# Refining an Antibody Against a STAS Domain-Containing Protein

The target was a STAS domain-containing protein from Acetobacteraceae, possibly one domain of a longer chain. The binder was an antibody Fv, with one heavy and one light variable domain. Every structure and every outcome here was computed by a structure prediction model; no assay measured binding.

Target sequence: MAEAVQGGSPLISLPQRLDTSAAAELKALLLEETGAAEGAVPLLDASEVDYVGGLCLQLLLASGLKVGPCSEKAAEAFALFGVQQQLLEAMDEKESRHDG

Starting design, heavy then light: VH: QVQLVQSGAEVKKPGSSVKVSCKASGGTSERYMISWVRQAPGQGLEWMGGILIDDGFTNYAQKFQGRVTITADESTSTAYMELSSLRSEDTAVYYCARATLGIIFFAFWGQGTLVTVSS VL: DIVMTQSPDSLAVSLGERATINCKSSQSLLDSYSGKNYLAWYQQKPGQPPKLLIYWASTRASGVPDRFSGSGSGTDFTLTISSLQAEDVAVYYCQQTYNLPFTFGQGTKVEIK

Computed backbone of the complex, before any changes:
């Protein structure tokens, strides 16, 4: 059993720019990684992403996968369109965020 | 300063379609979303869907899926909402509203467009 | 869908007194990544579009009088008008933008007693 230490799920690293020109590469990446499933559902790693376009957003939503690590720029893009709940993996609650 | 100006009131028969426009002016080049929100007489606010102006990506509330089409013309900064197969319960004021990356809430609203569906 | 429930449905308050409106969401609106609550408050007067009062649960929008304040986190939020004025007669809505579809509370009508 091969699980990532940080949550027990393998990570799929996303390209830095998820614009229209990246859509074919992203689609292939998502199909290849999900087609090789080994019992654990992978998480997307958006920690290096600095732009998310609408076409790539549709591909991410269609994949059914969650984003684990996420850059501020990617998270802001998800929030603008209101899909952060659908895409972002719930992280352990930080005490300051929980008790506000 | 951002302004959103909508097309005028419409009176429609059941079964027809309506297309409402929303022209944005005075804004920045920052990425933004135009959403459509309706309010039936004496009722609350209901989000219908939205569009990212720069690439045309749309999302719709499930309730309106298949009846609503939201489009945009980036060159004129105008968004459109078309609602088909109109029924009397579609009588409402239809608002457009704008959200941006910095403020993801609806800080700017159009004046509203009354659509009346009656025979 | 995230259900937003306001209380009370209507509220009568004497001029100059405090008005308190509650909003409860069916899911937490606190984003653990950013530490922000995806909750806004709007004021709507008859014949007018809604006006943004408060965003991020507690940040007052530009030009909004400081008698308006927002508080709360997670699932429970409050709008407070510290000293009600005649021009504050309106319907008030909370809204979440944490997930699609964006949803509003049913509204709270505020009147002068």
């Amino acid at each position: 059993m091969a699980e990532a230490v940080q949550g027990g799920s393998p990570l799929i690293s996303l390209p830095q720019r998820l614009d229209t020109s990246a859509a074919a590469e992203l689609k292939a990446l998502l199909l290849e990684e999900t087609g090789a499933a080994e019992g654990a559902v992978p998480l997307l790693d958006a920690s290096e992403v600095d732009y998310v376009g609408g076409l790539c957003l549709q591909l991410l939503l269609a994949s059914g996968l969650k984003v684990g690590p996420c850059s501020e720029k990617a998270a802001e893009a998800f929030a603008l369109f209101g899909v952060q709940q659908q895409l972002l993996e719930a992280m352990d609650e930080k005490e300051s965020r929980h008790d506000g | 300063q951002v302004q959103l100006v909508q097309s005028g009131a419409e009176v429609k028969k059941p079964g027809s379609s309506v297309k409402v426009s929303c022209k944005a002016s005075g804004g920045t080049s920052e990425r933004y979303m135009i959403s459509w929100v309706r309010q039936a007489p004496g009722q609350g606010l209901e989000w219908m869907g939205g569009i990212l102006i720069d690439d045309g990506f749309t999302n719709y509330a499930q309730k309106f899926q298949g009846r609503v089409t939201i489009t945009a013309d980036e060159s004129t900064s105008t968004a459109y909402m078309e609602l088909s197969s109109l029924r009397s319960e579609d009588t409402a004021v239809y608002y457009c509203a704008r959200a941006t990356l910095g403020i993801i809430f609806f800080a700017f609203w159009g004046q509203g467009t009354l659509v009346t569906v009656s025979s | 869908d995230i259900v937003m429930t306001q209380s009370p449905d209507s509220l009568a308050v004497s001029l100059g007194e405090r008005a308190t409106i509650n909003c409860k969401s069916s899911q937490s609106l606190l984003d653990s990544y950013s530490g922000k609550n995806y909750l806004a408050w709007y004021q709507q007067k008859p014949g007018q579009p809604p006006k943004l009062l408060i965003y991020w649960a507690s940040t007052r929008a530009s030009g909004v009088p400081d008698r308006f304040s927002g508080s709360g986190s997670g699932t429970d939020f409050t709008l407070t008008i510290s000293s009600l004025q005649a021009e504050d007669v309106a319907v008030y809505y909370c809204q979440q933008t944490y997930n699609l579809p964006f949803t509003f509370g049913q509204g709270t009508k505020v009147e002068i007693k």

Residues were numbered sequentially along each chain. In the starting model, the heavy chain covered a largely greasy helical patch. Heavy Phe57 lay against target Gly54, Leu57, Gln58 and Phe81, while heavy Leu52 and Leu101 both met target Leu80. At the edge, heavy Arg31 and Asp55 used their side chains to hydrogen-bond to the backbone of target Val52 and Gly54. The light chain reached target Cys70 through Tyr33, and its third loop ran along target Gly82, Gln84 and Gln85.

Each variant below was compared with the reference, meaning the best design up to that point. A variant that ranked higher became the new reference.

## The heavy chain's second loop

The first variant carried heavy Leu52→Arg, in the middle of this loop. It underperformed the reference in silico, so the reference stayed. Leu52 had rested on target Leu80 and Phe81, two hydrophobic residues. The model did not settle on a placement for Arg52, but a positive charge was probably a poor match for that greasy surface.

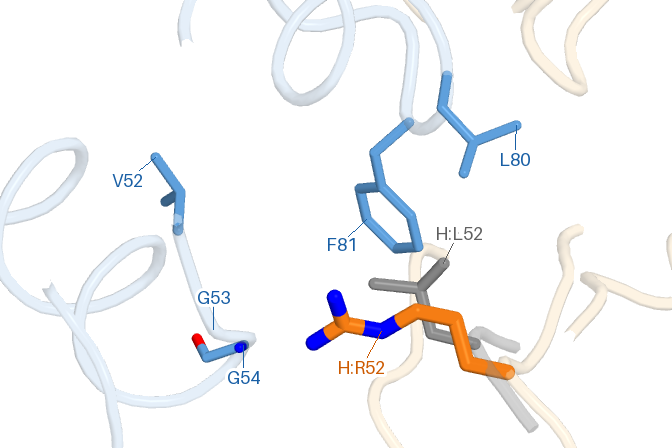
Close-up of heavy Leu52→Arg laid onto the earlier pose, old side chain gray, new one orange, and target Val52, Gly53, Gly54, Leu80 and Phe81 blue. Throughout, dashed lines are the polar contacts of just the one model drawn; only those that persist from model to model count as bonds in the text.

Next came heavy Gly50→Val, at the start of the same loop. The calculation disfavored it, and the reference was kept. Gly50 had made no lasting contact with the target, and Val50 was not placed reliably, so contacts did not explain the result. The added bulk may have disturbed the loop itself.

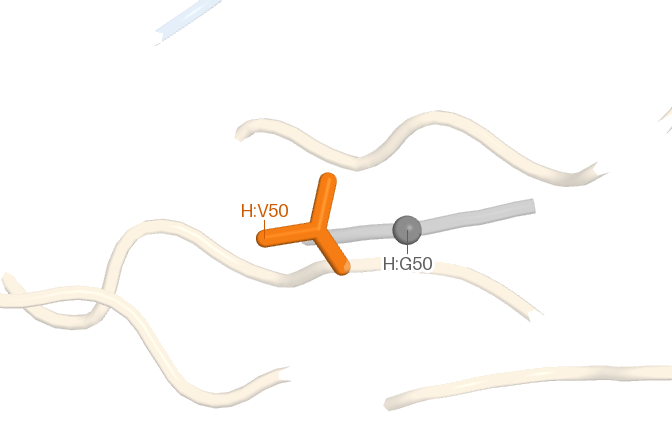
Close-up of heavy Gly50→Val, with no target residue near enough to be drawn.

Another variant paired heavy Asp55→Thr with light Leu30→Trp, in the light chain's first loop. Together they were predicted to be damaging and were not adopted. The Asp55 side chain had hydrogen-bonded to the backbone of target Gly54, whereas light Leu30 had no steady target contact. Neither new side chain was placed with confidence. Losing the acidic group may have mattered, but the pairing left the two mutations' shares unknown.

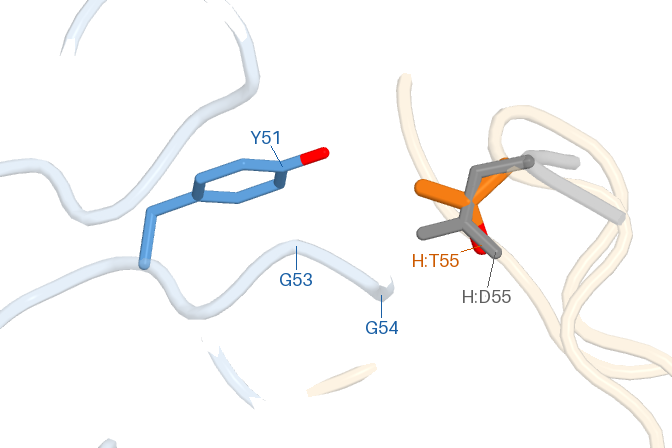
Close-up of heavy Asp55→Thr, with target Tyr51, Gly53 and Gly54.

Heavy Phe57→Tyr followed, towards the far end of the loop. It was predicted to be tolerated, ranking about level with the reference, which was retained. Phe57 had covered target Gly54, Leu57, Gln58 and Phe81. Tyr57's own contacts could not be read reliably, but tyrosine keeps the aromatic ring, which probably explains why so little changed.

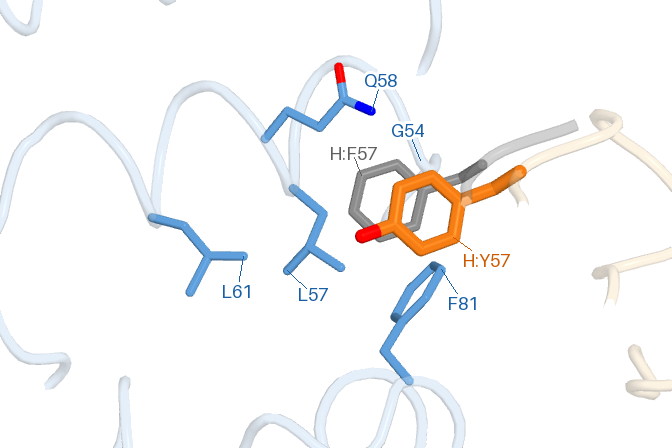
Close-up of heavy Phe57→Tyr, with target Gly54, Leu57, Gln58, Leu61 and Phe81.

## The light chain's first loop and the heavy chain's third

In the light chain's first loop, the mutation was Asp31→Leu. This variant outperformed the reference in silico and replaced it. Asp31 had only grazed target Leu88; Leu31 lay against target Gln84 and Glu89. Neighboring light Ser32 gained hydrogen bonds to Glu89, one of them from its backbone, although light Tyr38 lost target Ala79 and light Tyr98 no longer rested on Gln84. Removing a negative charge close to the target's own acidic Glu89 probably helped.

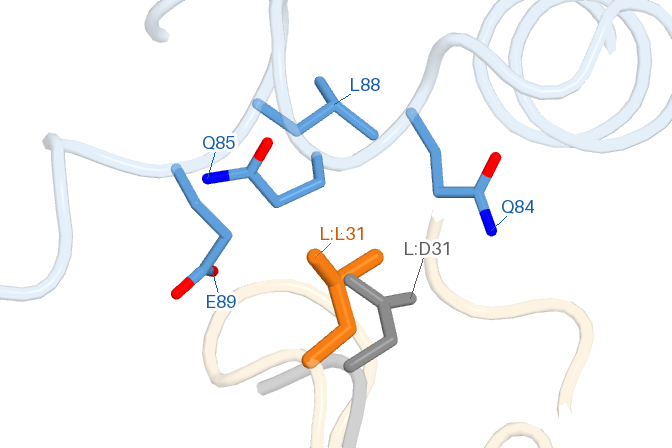
Close-up of light Asp31→Leu, with target Gln84, Gln85, Leu88 and Glu89.

With Leu31 in place, light Tyr38→Glu was tried further along the loop. It ranked about the same as the reference and was not carried forward. Tyr38 had sat against target Gln84, which Glu38 only skimmed. Heavy Leu101 also lost target Leu80, and the backbones of light Thr97 and Tyr98 lost their hydrogen bonds to Gln84. Those losses would suggest a weaker predicted interface, so the contacts did not account for the near-tie.

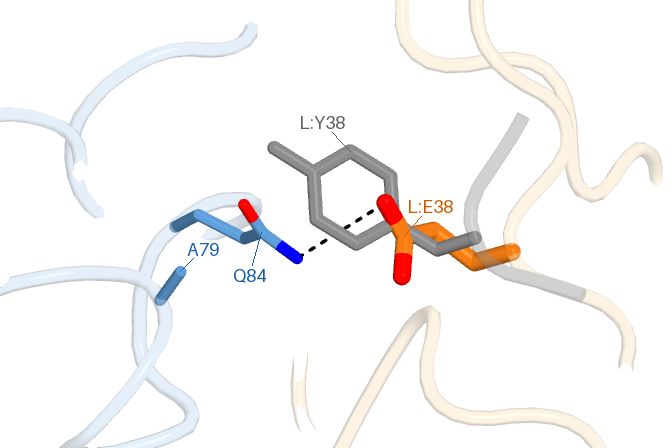
Close-up of light Tyr38→Glu, with target Ala79 and Gln84.

Heavy Ile104→Leu moved attention to the heavy chain's third loop. The variant was disfavored by the calculation, leaving the reference unchanged. Ile104 had touched target Ala79; Leu104 kept that contact and added Leu80. Meanwhile, the light Thr97 backbone lost its hydrogen bond to target Gln84. That loss may have outweighed the extra greasy contact, though the evidence was thin.

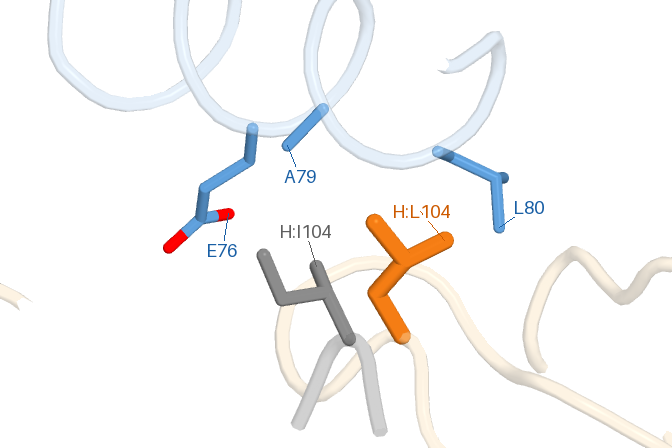
Close-up of heavy Ile104→Leu, with target Glu76, Ala79 and Leu80.

Back in the light chain's first loop, Tyr33→Thr was predicted to be strongly damaging, ranking far below the reference, which stayed. Tyr33 had been a hub: its side chain hydrogen-bonded to the backbone of target Cys70, it lay against Cys70, Ala75 and Leu88, and its backbone hydrogen-bonded to Glu89. Thr33 had no dependable placement. Threonine is polar too, but probably too small to replace so much contact.

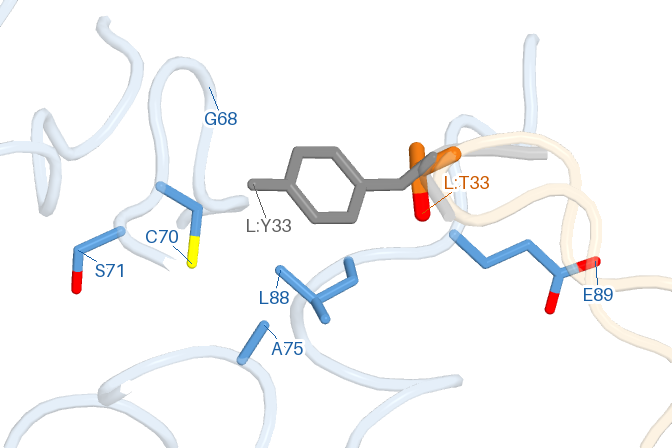
Close-up of light Tyr33→Thr, with target Gly68, Cys70, Ser71, Ala75, Leu88 and Glu89.

## The light chain's third and first loops

Light Tyr98→Asn fell in the third loop, facing the target's run of glutamines. It was favored by the calculation and became the new reference. Tyr98 had rested on target Gln85 and hydrogen-bonded to Gln84 through its backbone. Asn98 made only fleeting contact with Gly82, Gln84 and Gln85. The interface appeared to lose more than it gained here, so its contacts did not explain the improvement.

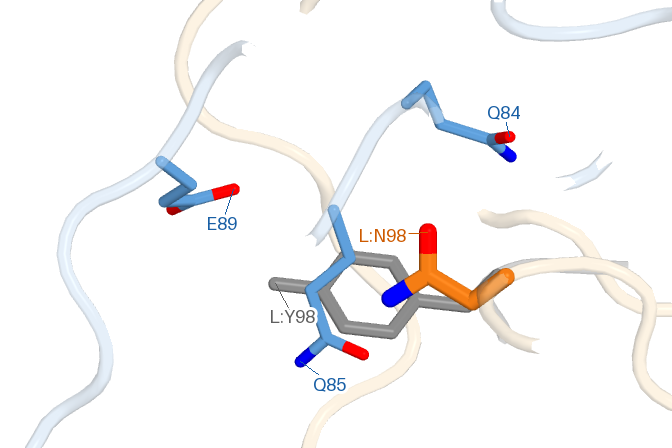
Close-up of light Tyr98→Asn, with target Gln84, Gln85 and Glu89.

Light Tyr33→Leu returned to the hub position. It underperformed in silico, and the reference held. Leu33 still lay against target Cys70 and Leu88, as Tyr33 had, but the side-chain hydrogen bond to the Cys70 backbone was gone. A new backbone-to-backbone hydrogen bond between light Leu100 and target Gly82 did not make up for it. The likely reason was that leucine has no polar group with which to form the lost bond.

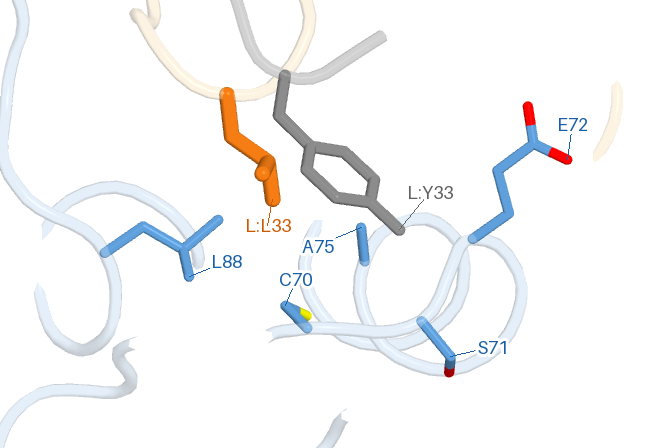
Close-up of light Tyr33→Leu, with target Cys70, Ser71, Glu72, Ala75 and Leu88.

The mutation light Phe102→Arg, at the end of the third loop, was predicted to be advantageous and was carried forward. Phe102 had leaned on target Gly82. Arg102 instead used its side chain to hydrogen-bond to the backbone of target Leu80, while heavy Leu52 lost its contact with Leu80. Arginine's long, polar side chain probably suited this spot better than a purely greasy ring.

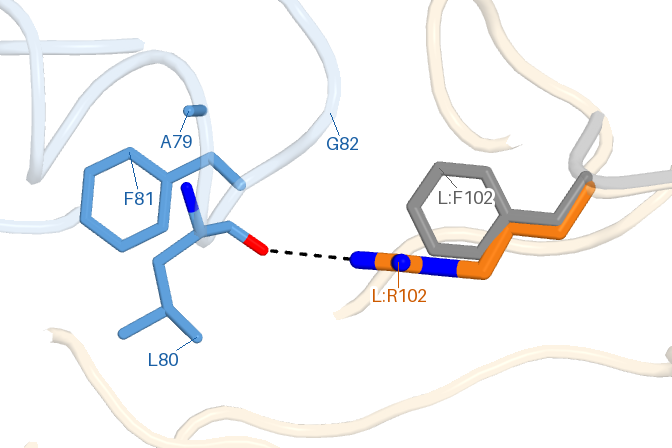
Close-up of light Phe102→Arg, with target Ala79, Leu80, Phe81 and Gly82.

A further variant at the hub, light Tyr33→Lys, neither outperformed nor underperformed the reference to any real degree, so Tyr33 remained. Lys33 gave up target Cys70 and Ala75 but kept Leu88, and its side chain hydrogen-bonded to the backbone of Val67 and Gly68. Those new bonds may have compensated for the lost ones, since lysine is both long and polar.

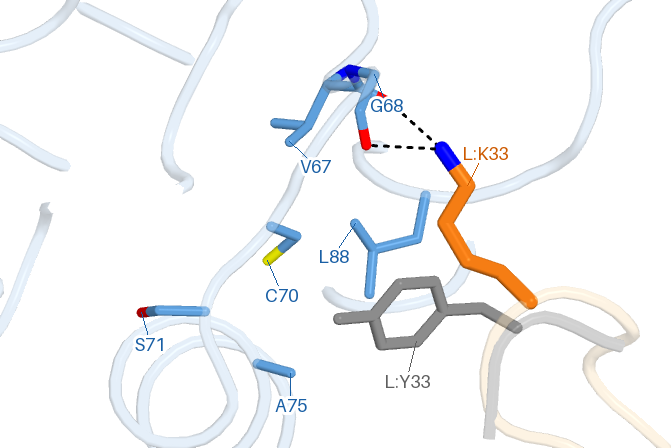
Close-up of light Tyr33→Lys, with target Val67, Gly68, Cys70, Ser71, Ala75 and Leu88.

## Where the two chains meet the helical patch

Two heavy-chain mutations came together next: Leu52→Met in the second loop and Ile104→Pro in the third. The pair outperformed the reference in silico and was adopted. Leu52 had touched target Phe81; Met52 met both Leu80 and Phe81. Pro104 exchanged Ile104's contact with Ala79 for one with Leu80, and light Tyr38 moved onto Ala79. Methionine is hydrophobic and flexible, which plausibly suited the patch, but neither mutation could be credited alone.

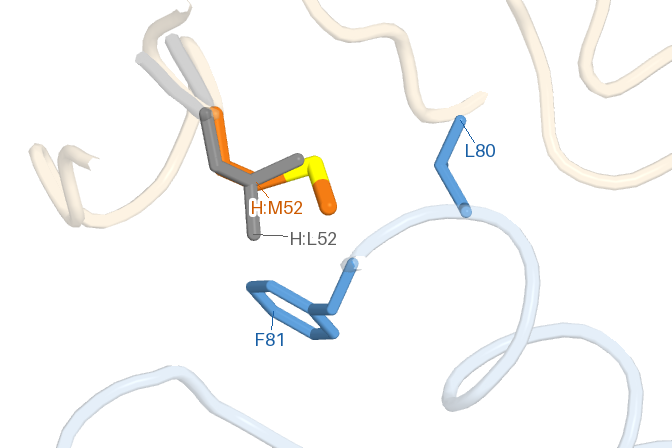
Close-up of heavy Leu52→Met, with target Leu80 and Phe81.

Against this updated reference, light Tyr38→Thr was predicted to be damaging and was set aside. Tyr38 had covered target Ala79 and Gln84, while Thr38 merely brushed Gln84. Heavy Pro104 picked up Ala79, but other contacts disappeared: heavy Asn59's side-chain hydrogen bond to the Phe81 backbone, light Leu31 against Leu88, and light Tyr33 against Cys70. Threonine was probably too small to cover the same surface.

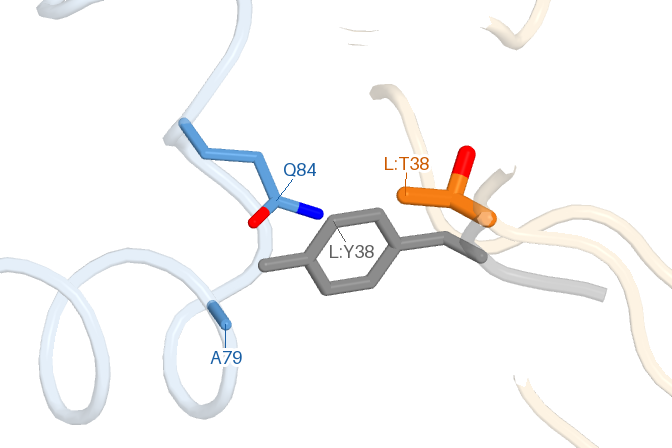
Close-up of light Tyr38→Thr, with target Ala79 and Gln84.

Light Tyr38→Arg was then combined with light Arg102→Lys. The calculation strongly disfavored this variant, and the reference was retained. Tyr38 had covered target Ala79 and Gln84, and the Arg102 side chain had hydrogen-bonded to the backbone of Ala79 and Leu80. Neither replacement was placed reliably, so the contacts could neither explain the size of the drop nor divide it between the mutations.

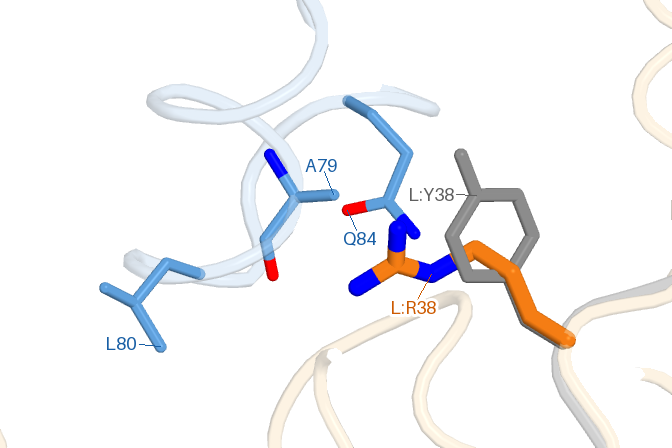
Close-up of light Tyr38→Arg laid onto the earlier pose, with target Ala79, Leu80 and Gln84.

Heavy Arg31→Tyr, in the first loop, was paired with heavy Leu101→Ala, in the third. The variant underperformed in silico and was not adopted. Tyr31 kept a side-chain hydrogen bond to the backbone of target Val52 and spread over Tyr51, Val52, Ala77 and Leu80, but lost Arg31's hydrogen bond to Tyr51. Ala101 just reached Leu80, whereas Leu101 had covered Ala77 and Leu80. Alanine's smaller greasy surface may have contributed, though the pair could not be separated.

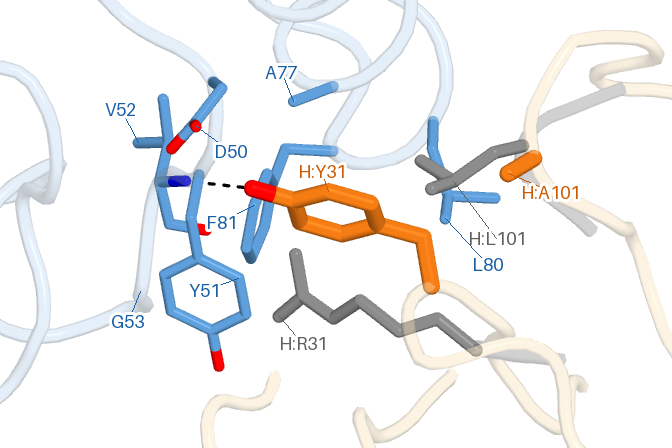
Close-up of heavy Arg31→Tyr and Leu101→Ala, with target Asp50, Tyr51, Val52, Gly53, Ala77, Leu80 and Phe81.

## The finished interface

The best design overall was therefore the reference carrying heavy Leu52→Met and Ile104→Pro with light Asp31→Leu, Tyr98→Asn and Phe102→Arg. It was predicted to be far better than the starting design.

Final design, heavy then light: VH: QVQLVQSGAEVKKPGSSVKVSCKASGGTSERYMISWVRQAPGQGLEWMGGIMIDDGFTNYAQKFQGRVTITADESTSTAYMELSSLRSEDTAVYYCARATLGIPFFAFWGQGTLVTVSS VL: DIVMTQSPDSLAVSLGERATINCKSSQSLLLSYSGKNYLAWYQQKPGQPPKLLIYWASTRASGVPDRFSGSGSGTDFTLTISSLQAEDVAVYYCQQTNNLPRTFGQGTKVEIK

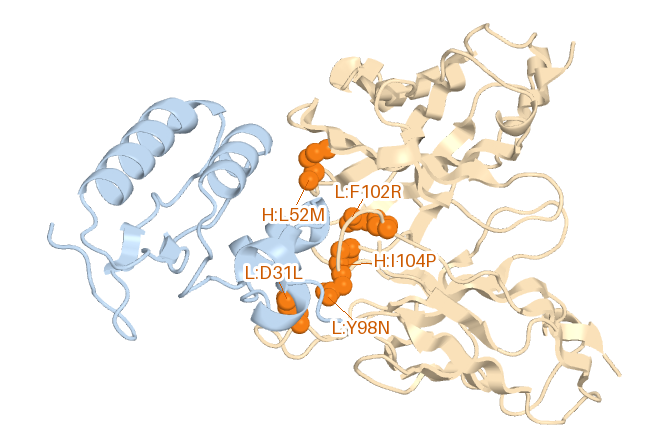
The whole final complex, target pale blue and binder pale orange, with the side chains that differed from the start as orange spheres.

## What this target wanted from a binder

The predictions favored a greasy heavy-chain center over target Leu80 and Phe81. Heavy 52 called for an uncharged, hydrophobic side chain: arginine was disfavored, and methionine did well, though only alongside Pro104. Heavy 57 accepted either phenylalanine or tyrosine. Glycine was preferred to valine at heavy 50. Heavy Arg31, Asp55 and Leu101 were best left alone, although the evidence for each came from paired mutations.

On the light chain, position 33 favored a long side chain able to hydrogen-bond; tyrosine and lysine ranked alike, while leucine and threonine fell behind. Near target Glu89, leucine was preferred to aspartate at position 31. At 102, arginine beat phenylalanine by reaching the target's backbone. Tyrosine remained the safest choice at 38: threonine was disfavored, glutamate was tolerated only in an earlier background, and arginine failed alongside Lys102. Asparagine was favored at 98 for reasons the contacts did not reveal.

The predictions therefore advised against placing a positive charge on the greasy patch, an acidic side chain at light 31, or a small residue where light Tyr33 or Tyr38 provided broad cover.